# An Antibody on an Acidic Helical Surface: A Walk Through the Design Trials

Our target was the antitoxin Xre/MbcA/ParS toxin-binding domain-containing protein from *Longimicrobium* sp.

Target sequence: MMSLVQTERRAAADVIDWAHSALALNYGEIGVALKTTERTVRRWRTCKFTPRGAARDRLETLRELRHLLTAVFGTETAAAEWLHSSVPALRGRTPASLLRTGAIESVIELLATIESGAYV

Starting antibody, heavy-chain then light-chain variable domain, each numbered straight through from its first residue: VH: QVQLQESGPGLVKPSETLSLTCTVSGGSVSSYSWSWIRQPPGKGLEWIGYIDSSGSTNYNPSLKSRVTISVDTAKNQFSLNLNSVTAADTAVYYCARVRLYLIGGQVRGLRFDVWGQGTPVTVSS VL: DIVMTQSPLSLPVTPGEPASMSCRSSQSLPKSKISSNLDWYLQKPGQSPQLLIYLVAFPLSGVSDRFSGSGSGTNFTLKISRVEAEDVGVYYCMQSSQLPPTFGPGTKVDIK

In silico complex, binder last:
């Protein structure tokens, strides 16, 4: 039904839409997280353009973050609440502030650190 | 996207050193972590070791004293040296990019998300 | 070292039919709320391995939704809902909860 190229385009559009709706990030902020422009982010949402190079890696990392947030919090609402809450490990800053600077991996590591303390 | 290509001699004599190079394109060798994995003929996969972006190495204990993995940033490459080879070291050798799963700065897991095409190496007189 | 085993070692399949394969670890792989460090790789004939599924069940973006992973503890499963000719190859599981990471011996999927 869908080609491999169409599958990749769909995956990119889906994770961008998730970040926008579930994480309450505007497309400019998503662009910073993906190390690209807002215009490019909006183009990927159309499912007409295949991400290439470093952008593919960044999108895969963002998809990993989505998987991890769902696994830890169970709902998008709870994940969004955590992302926008002050966290002691960040000296009162929010995990979302790391996303807005492009530090997706730092949020992933923070989630992993919280999880290891609760269930070892 | 990052692409990896192994290079080196396909034939090495017993007791000598196997030297392989992996050329990285579409990304900087200093930005990621890198691994060597090998596959003896008709057999499964064996991890050799990795080097992380800080230059720290971790090696399979089964190969520990014979292995060196290093990075050449000027050539955008990383390399494997395996000393004192025997016929048991005959394999296809793969370079791969490593995604490390860190908790508090400690490696808790890893995966190999990009692979080279592999280079066959035979150890024979 | 954690020893990984896989069954069956050979899995002949008919295109369009489901396939299932198992991976077992010699020790329990710790599960956080996130998951266990158990991944699946596919090596198609004449090719290098490629990552398919990570952390038990998370597919890479180019992986068909016909593939699904599950499991915990010492038992893990990879399923293909409808096998296609391009799915032939050897499927390896790998644990990385403990260094050295170790691969299973592989399940060879082939067309009958």
């Amino acid at each position: 039904m869908m080609s491999l190229v169409q599958t990749e385009r769909r995956a990119a559009a889906d994770v961008i839409d998730w970040a926008h709706s579930a994480l309450a990030l505007n497309y400019g902020e998503i662009g910073v997280a993906l190390k690209t422009t807002e215009r490019t982010v909006r183009r990927w949402r159309t499912c007409k353009f295949t991400p290439r190079g470093a952008a593919r890696d960044r999108l895969e990392t963002l998809r990993e973050l989505r998987h991890l947030l769902t696994a830890v919090f169970g709902t998008e609402t709870a994940a969004a609440e955590w992302l926008h809450s002050s966290v002691p490990a960040l000296r009162g800053r929010t995990p979302a502030s790391l996303l807005r600077t492009g530090a997706i991996e730092s949020v992933i590591e923070l989630l992993a650190t919280i999880e290891s303390g609760a269930y070892v | 996207q990052v692409q990896l290509q192994e290079s080196g001699p396909g034939l090495v004599k017993p007791s000598e050193t196997l030297s392989l190079t992996c050329t990285v394109s579409g990304g900087s060798v200093s930005s990621y972590s890198w691994s060597w994995i090998r596959q003896p003929p008709g057999k499964g996969l064996e991890w050799i070791g990795y080097i992380d972006s800080s230059g720290s190495t971790n090696y399979n204990p089964s190969l520990k004293s014979r292995v060196t993995i290093s990075v050449d940033t000027a050539k955008n490459q990383f390399s494997l040296n395996l000393n004192s080879v025997t016929a048991a070291d005959t394999a296809v050798y793969y370079c791969a990019r490593v995604r490390l799963y860190l908790i508090g700065g400690q490696v808790r897991g890893l995966r190999f998300d990009v692979w080279g095409q592999g280079t066959p190496v035979t150890v024979s007189s | 070292d954690i020893v990984m085993t896989q069954s069956p070692l050979s899995l002949p399949v008919t295109p369009g039919e489901p396939a299932s394969m198992s991976c077992r670890s010699s020790q329990s792989l710790p599960k956080s709320k996130i998951s266990s460090n158990l991944d699946w790789y596919l090596q198609k004939p004449g090719q290098s391995p490629q990552l398919l599924i990570y952390l038990v069940a998370f597919p890479l973006s180019g992986v068909s939704d016909r593939f699904s992973g599950s499991g915990s503890g010492t038992n893990f499963t990879l399923k293909i809902s409808r096998v296609e000719a391009e799915d032939v190859g050897v499927y390896y599981c790998m644990q990385s909860s403990q260094l050295p990471p170790t691969f299973g011996p592989g399940t060879k999927v082939d067309i009958k």

Every structure and every binding outcome in this talk was computed; nothing was measured, so whether any of these antibodies really binds is unknown.

## Trial 1: heavy-chain Arg111 and light-chain Ser32

Two substitutions came together: heavy-chain arginine 111 to alanine, and light-chain serine 32 to tryptophan. The pair scored far below the parent, our word for the best design so far, which here was the starting antibody. The parent stayed.

Heavy-chain Arg111 sits in the third heavy-chain loop, where it formed a salt bridge with the target's Glu64. Light-chain Ser32, in the first light-chain loop, rested against the target's Tyr119. With both changed, the model no longer placed the antibody confidently, so no new contacts could be read. Alanine has no charge to offer Glu64, which probably hurt, but the tryptophan may share the blame.

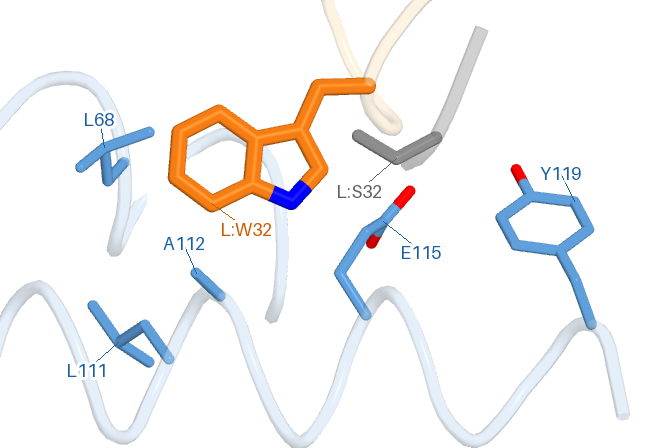
Light-chain serine 32 to tryptophan, with the old side chain in gray, the new one in orange and target residues including Leu68, Ala112, Glu115 and Tyr119 in blue. Each close-up shows one of several predicted models, with close polar atoms joined by dashes; the discussion ignores those that don't recur across predictions.

## Trial 2: light-chain Ser61

Light-chain serine 61 to aspartate was a single substitution, and it scored far below the parent. The starting antibody was kept.

Ser61 lies in the second light-chain loop. It held the target's Glu60 twice, through a backbone hydrogen bond and a side-chain one, and also packed against the target's Arg63. The aspartate version had no reliable placement on the target. A likely reason is charge: aspartate is negative, and so is Glu60. Since nothing else changed, the drop belonged to this substitution.

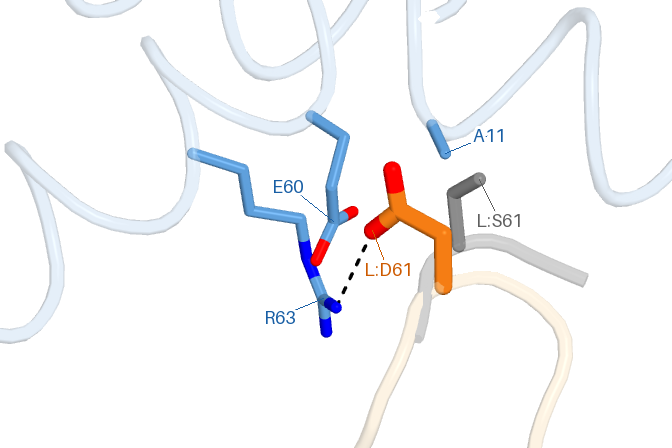
Light-chain serine 61 to aspartate, drawn with the target's Ala11, Glu60 and Arg63.

## Trial 3: heavy-chain Gly104 and light-chain Ser61

Here heavy-chain glycine 104 became tyrosine and light-chain serine 61 became proline. Far below the parent was where this pair scored, and it was set aside.

Gly104, near the tip of the third heavy-chain loop, had only light contact with the target's Glu109 and Thr113. Ser61 was making the same Glu60 and Arg63 contacts as before. The predicted pose again became uncertain. Proline has no hydroxyl, so the side-chain hydrogen bond to Glu60 could not form, which may be part of the story. How much the bulky tyrosine contributed, this trial could not say.

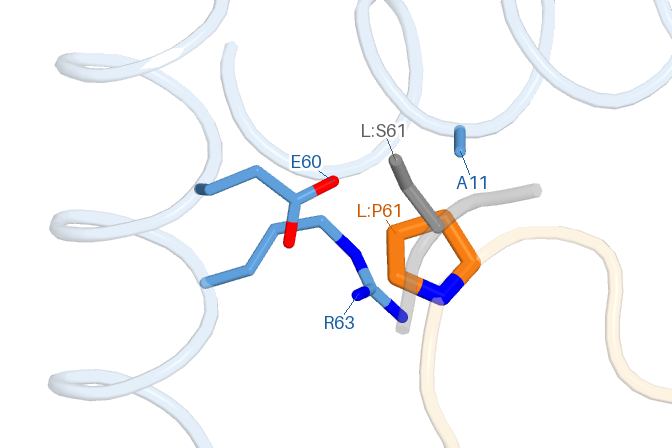
Light-chain serine 61 to proline, drawn with the target's Ala11, Glu60 and Arg63.

## Trial 4: light-chain Pro59 and Leu60

Two neighbors in the second light-chain loop changed: light-chain proline 59 to alanine and leucine 60 to histidine. The double substitution scored far below the parent, which remained the starting antibody.

Pro59 had given a backbone hydrogen bond to the target's Arg63, while Leu60 packed against Glu60. No trustworthy arrangement emerged for the variant. Histidine is more polar than leucine and may have been a poorer packing partner, but the two substitutions cannot be separated.

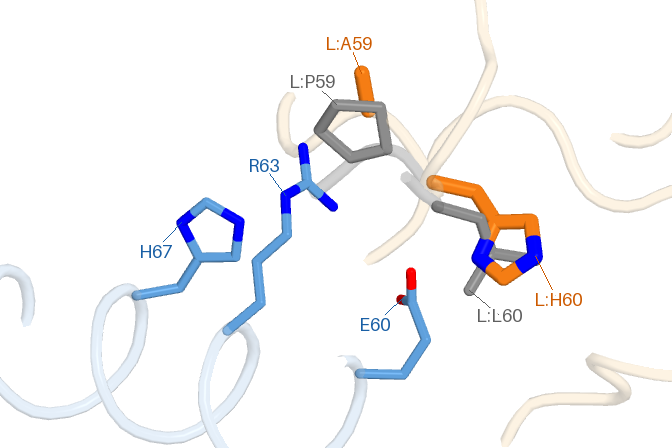
Light-chain proline 59 to alanine and leucine 60 to histidine, drawn with the target's Glu60, Arg63 and His67.

## Trial 5: heavy-chain Arg99 and light-chain Ser61

The substitutions were heavy-chain arginine 99 to glycine and light-chain serine 61 to glycine. Together they scored far below the parent, and neither was carried forward.

Arg99, in the third heavy-chain loop, had formed a salt bridge with the target's Glu64, and Ser61 had gripped Glu60. The model lost its confident placement once more. Glycine has no functional side chain, so both the charge at 99 and the hydroxyl at 61 were gone. That probably explains the drop, though not which loss mattered more.

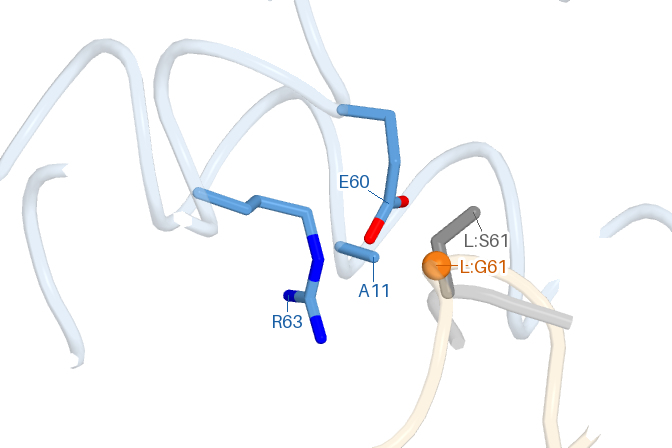
Light-chain serine 61 to glycine, drawn with the target's Ala11, Glu60 and Arg63.

## Trial 6: heavy-chain Gly104 and Arg111

Both substitutions fell in the third heavy-chain loop: heavy-chain glycine 104 to glutamate and arginine 111 to serine. This version scored far below the parent, so the starting antibody still stood.

Gly104 had brushed the target's Glu109 and Thr113, and Arg111 had paired with Glu64. The new pose was too uncertain to interpret. One substitution added a negative charge and the other removed a positive one, a plausible handicap against a surface rich in glutamates. The shares of the two remained unknown.

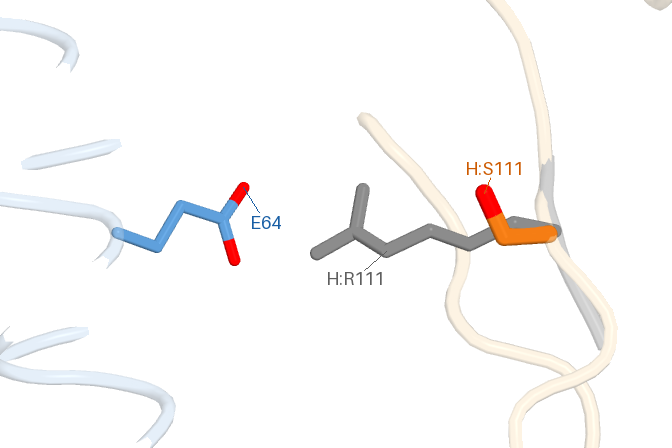
Heavy-chain arginine 111 to serine, laid onto the earlier design's pose and drawn with the target's Glu64.

## Trial 7: heavy-chain Tyr101 and light-chain Lys31

Heavy-chain tyrosine 101 became arginine, and light-chain lysine 31 became arginine. The pair scored above the parent and became the new parent.

Tyr101, in the third heavy-chain loop, had packed against the target's Ala112. Its replacement only grazed Ala112 and Glu115. Light-chain residue 31, in the first light-chain loop, went from a faint touch on Tyr119 to no steady contact. Elsewhere, heavy-chain Gly104 gained a backbone hydrogen bond to Thr113. These contacts explain the gain only partly; the added positive charge at 101, near acidic residues, may have helped.

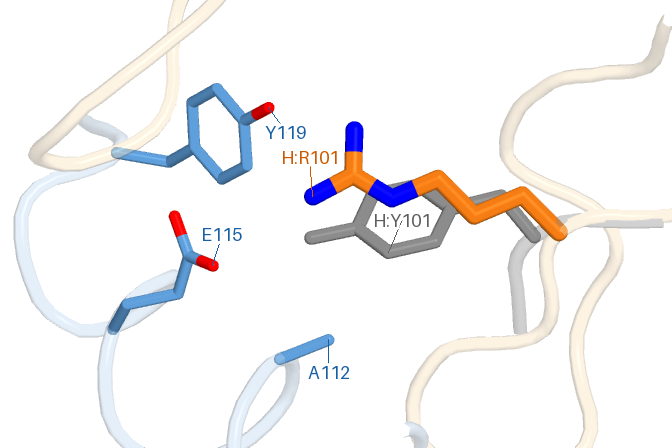
Heavy-chain tyrosine 101 to arginine, drawn with the target's Ala112, Glu115 and Tyr119.

## Trial 8: heavy-chain Gly104 and light-chain Leu60

Next came heavy-chain glycine 104 to glutamate with light-chain leucine 60 to isoleucine. The result scored below the parent, though not drastically, and was dropped.

Isoleucine 60 still packed against the target's Glu60, as leucine had. The visible losses were in the heavy chain. Position 104 gave up its backbone hydrogen bond to Thr113 and merely skimmed Thr113 and Ala118, while neighboring Gly105 lost its backbone hydrogen bond to Glu109. A negative side chain near Glu109 was probably unwelcome, but the isoleucine was not cleared of blame.

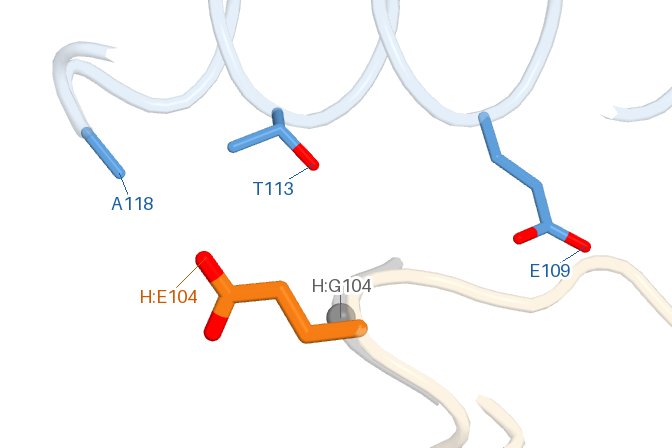
Heavy-chain glycine 104 to glutamate, drawn with the target's Glu109, Thr113 and Ala118.

## Trial 9: light-chain Leu60

Light-chain leucine 60 to tyrosine stood alone, and it scored far below the parent. The parent from trial 7 was retained.

Tyrosine still packed against the target's Glu60, so the direct contact survived. What disappeared was the packing of neighboring Ser61 against Arg63. Tyrosine's larger side chain may have disturbed that neighbor, although one lost contact seems little to account for so large a drop.

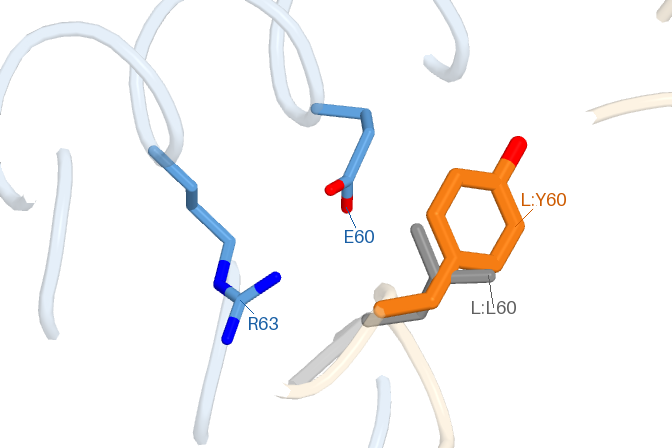
Light-chain leucine 60 to tyrosine, drawn with the target's Glu60 and Arg63.

## Trial 10: light-chain Leu55 and Ser61

This trial joined light-chain leucine 55 to methionine with serine 61 to aspartate, both in the second light-chain loop. It scored far below the parent and went no further.

Methionine 55 kept leucine's slight contact with the target's Leu68. Aspartate 61 formed a salt bridge with Arg63 and still packed on it, but its negative charge now sat close to Glu60, and both hydrogen bonds to Glu60 were gone. Backbone hydrogen bonds from light-chain Pro59 to Arg63 and heavy-chain Gly104 to Thr113 also vanished. Repulsion from Glu60 probably outweighed the attraction to Arg63, in keeping with trial 2, where aspartate 61 was tested alone.

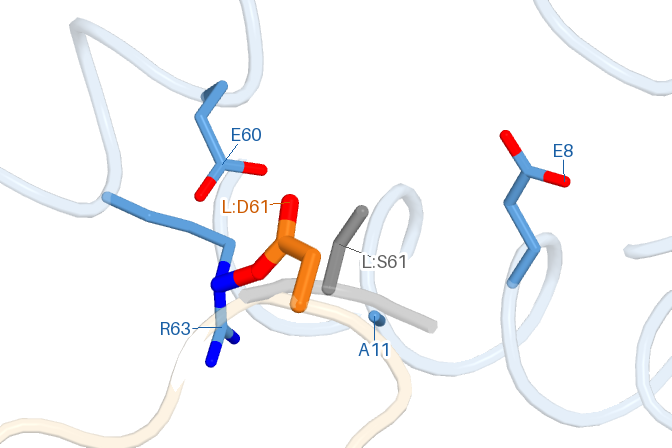
Light-chain serine 61 to aspartate, drawn with the target's Glu8, Ala11, Glu60 and Arg63.

## Trial 11: heavy-chain Ile103 and light-chain Phe58

Heavy-chain isoleucine 103 changed to leucine, and light-chain phenylalanine 58 to leucine. Scoring above the parent, this pair was carried forward as the new one.

In the third heavy-chain loop, leucine 103 packed against the target's Ala112 and Thr113 just as isoleucine had. In the second light-chain loop, phenylalanine 58 had covered His67 and Leu68; leucine covered Arg63, Glu64 and His67. Light-chain Tyr54 gained packing and a hydrogen bond to Glu60, and heavy-chain Gln1 gained packing on Arg52. Against that, Gly104 and Gly105 lost backbone hydrogen bonds to Thr113 and Glu109. The smaller side chain at 58 may have made room for Tyr54, but credit had to be shared by the pair.

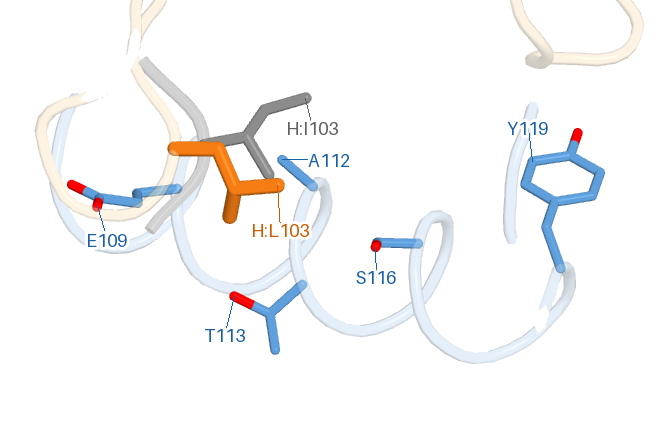
Heavy-chain isoleucine 103 to leucine, drawn with the target's Glu109, Ala112, Thr113, Ser116 and Tyr119.

## Trial 12: light-chain Arg31 and Ser61

The substitutions were light-chain arginine 31 to tyrosine and serine 61 to threonine. They scored below the parent, which stayed in place.

Neither arginine nor tyrosine at 31 had a steady contact with the target. Threonine 61, which keeps serine's hydroxyl and adds a methyl group, held both hydrogen bonds to Glu60, gained one to Arg63 and packed on Glu8. On contacts alone this looked no poorer, so the contacts did not explain the drop.

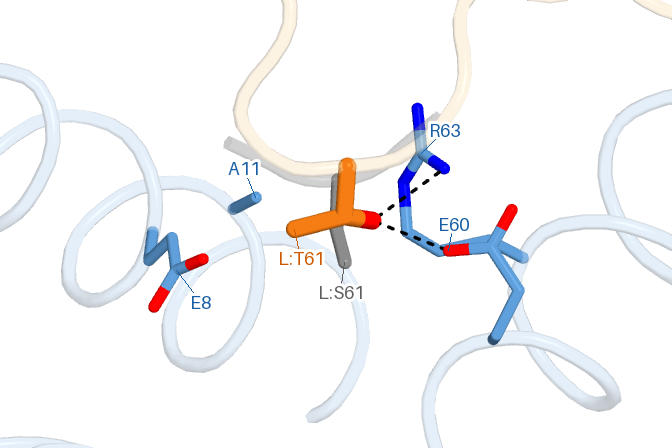
Light-chain serine 61 to threonine, drawn with the target's Glu8, Ala11, Glu60 and Arg63.

## Trial 13: light-chain Asn37

Light-chain asparagine 37 to histidine was made alone. It scored above the parent and took its place.

Position 37 is in the first light-chain loop, and neither side chain had a steady contact with the target. The changes appeared elsewhere: heavy-chain Arg99 gained a salt bridge with the target's Glu105, light-chain Lys33 packed on Ala71, and heavy-chain Gly104 lost a backbone hydrogen bond to Glu109. Any benefit was therefore indirect, and the contacts did not show how histidine brought it about.

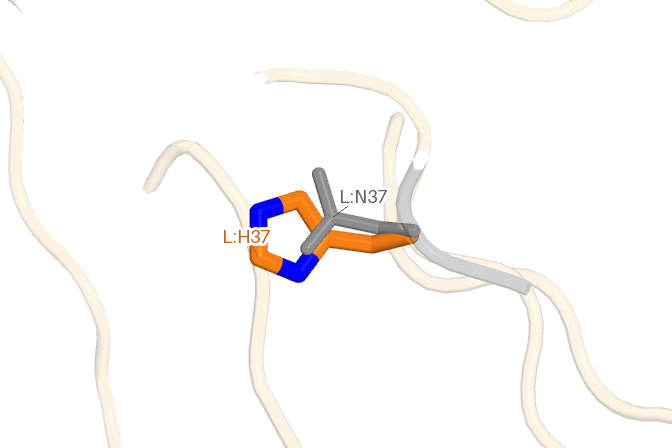
Light-chain asparagine 37 to histidine, with no target residue close enough to be drawn.

## Trial 14: heavy-chain Leu102 and light-chain Leu60

Heavy-chain leucine 102 became alanine while light-chain leucine 60 became aspartate. The combination scored far below the parent and was not kept.

Residue 102 touched the target's Glu109 only lightly before and after. Aspartate 60 lost leucine's packing and placed a negative charge near Glu60, a probable source of repulsion. Three heavy-chain contacts also went: Gln1 on Arg56, the Arg99 salt bridge with Glu105, and Arg108 on Ala112. Arg101 gained packing on Ile108. The two substitutions were not separated.

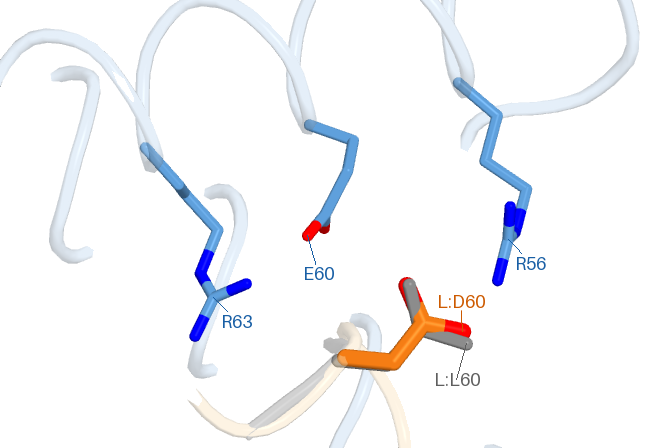
Light-chain leucine 60 to aspartate, drawn with the target's Arg56, Glu60 and Arg63.

## Trial 15: heavy-chain Arg101

Heavy-chain arginine 101 to phenylalanine, a lone substitution, scored below the parent. The design from trial 13 held its place.

In that parent, Arg101 formed a salt bridge with the target's Glu64. Phenylalanine packed on Ile108 and Ala112 instead. Gly104 regained a backbone hydrogen bond to Glu109, but the Arg99 salt bridge with Glu105 and Arg108's packing on Ala112 were lost. The greasy contact probably did not repay the lost charge pairing.

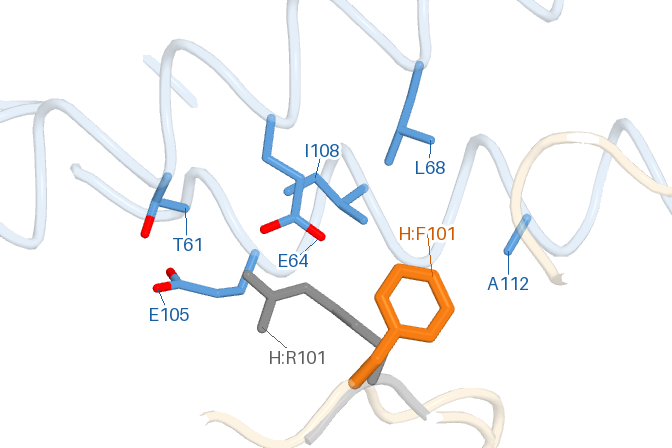
Heavy-chain arginine 101 to phenylalanine, drawn with target residues including Glu64, Glu105, Ile108 and Ala112.

## The best design

The overall best was the design from trial 13, predicted to be far better than the starting antibody. It carried five substitutions: tyrosine 101 to arginine and isoleucine 103 to leucine in the heavy chain, and lysine 31 to arginine, asparagine 37 to histidine and phenylalanine 58 to leucine in the light chain.

Best design, heavy-chain then light-chain: VH: QVQLQESGPGLVKPSETLSLTCTVSGGSVSSYSWSWIRQPPGKGLEWIGYIDSSGSTNYNPSLKSRVTISVDTAKNQFSLNLNSVTAADTAVYYCARVRLRLLGGQVRGLRFDVWGQGTPVTVSS VL: DIVMTQSPLSLPVTPGEPASMSCRSSQSLPRSKISSHLDWYLQKPGQSPQLLIYLVALPLSGVSDRFSGSGSGTNFTLKISRVEAEDVGVYYCMQSSQLPPTFGPGTKVDIK

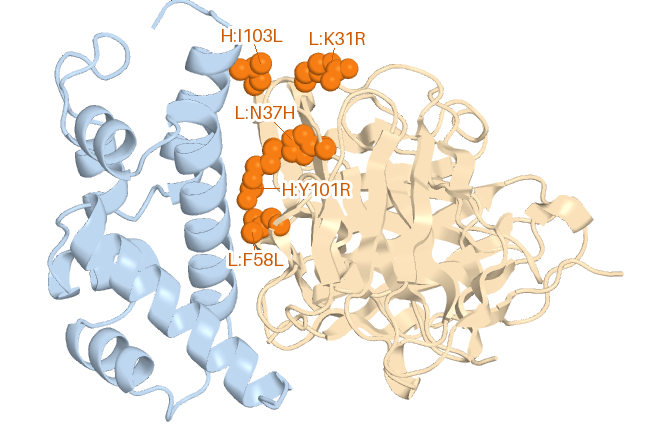
The whole final complex, with the target in pale blue, the antibody in pale orange and the side chains that differ from the start as orange spheres.

## What this target wants from a binder

The predictions favor positive charge in the third heavy-chain loop. In the best model, Arg97 paired with the target's Asp57, Arg99 with Glu105, and Arg101 and Arg111 with Glu64. The evidence is clearest at 101, where phenylalanine alone scored lower. Losses at 99 and 111 always came with a second substitution, and 97 was never varied.

Between those charges, they favor modest greasy side chains: heavy-chain Leu103 on Ala112 and Thr113, and light-chain Ile34 over Leu68, Val72 and Leu111. Leucine at light-chain 58 also belonged to the best design, though it arrived together with Leu103.

In the second light-chain loop, the predictions favor keeping Ser61, small and with a hydroxyl, beside Glu60. Aspartate alone scored far lower there; proline, glycine and threonine also fell short, each with a partner. Leucine is favored at 60: tyrosine alone scored far lower, and histidine, isoleucine and aspartate did no better in company.

The main thing to avoid is negative charge facing the target's glutamates, seen most clearly at light-chain 61 and suspected at light-chain 60 and heavy-chain 104. Glycine is the safer choice at 104, since both tyrosine and glutamate sat in lower-scoring pairs. Finally, light-chain histidine 37 is a reminder that a residue without target contact can still shift the prediction, for reasons the contacts may not reveal.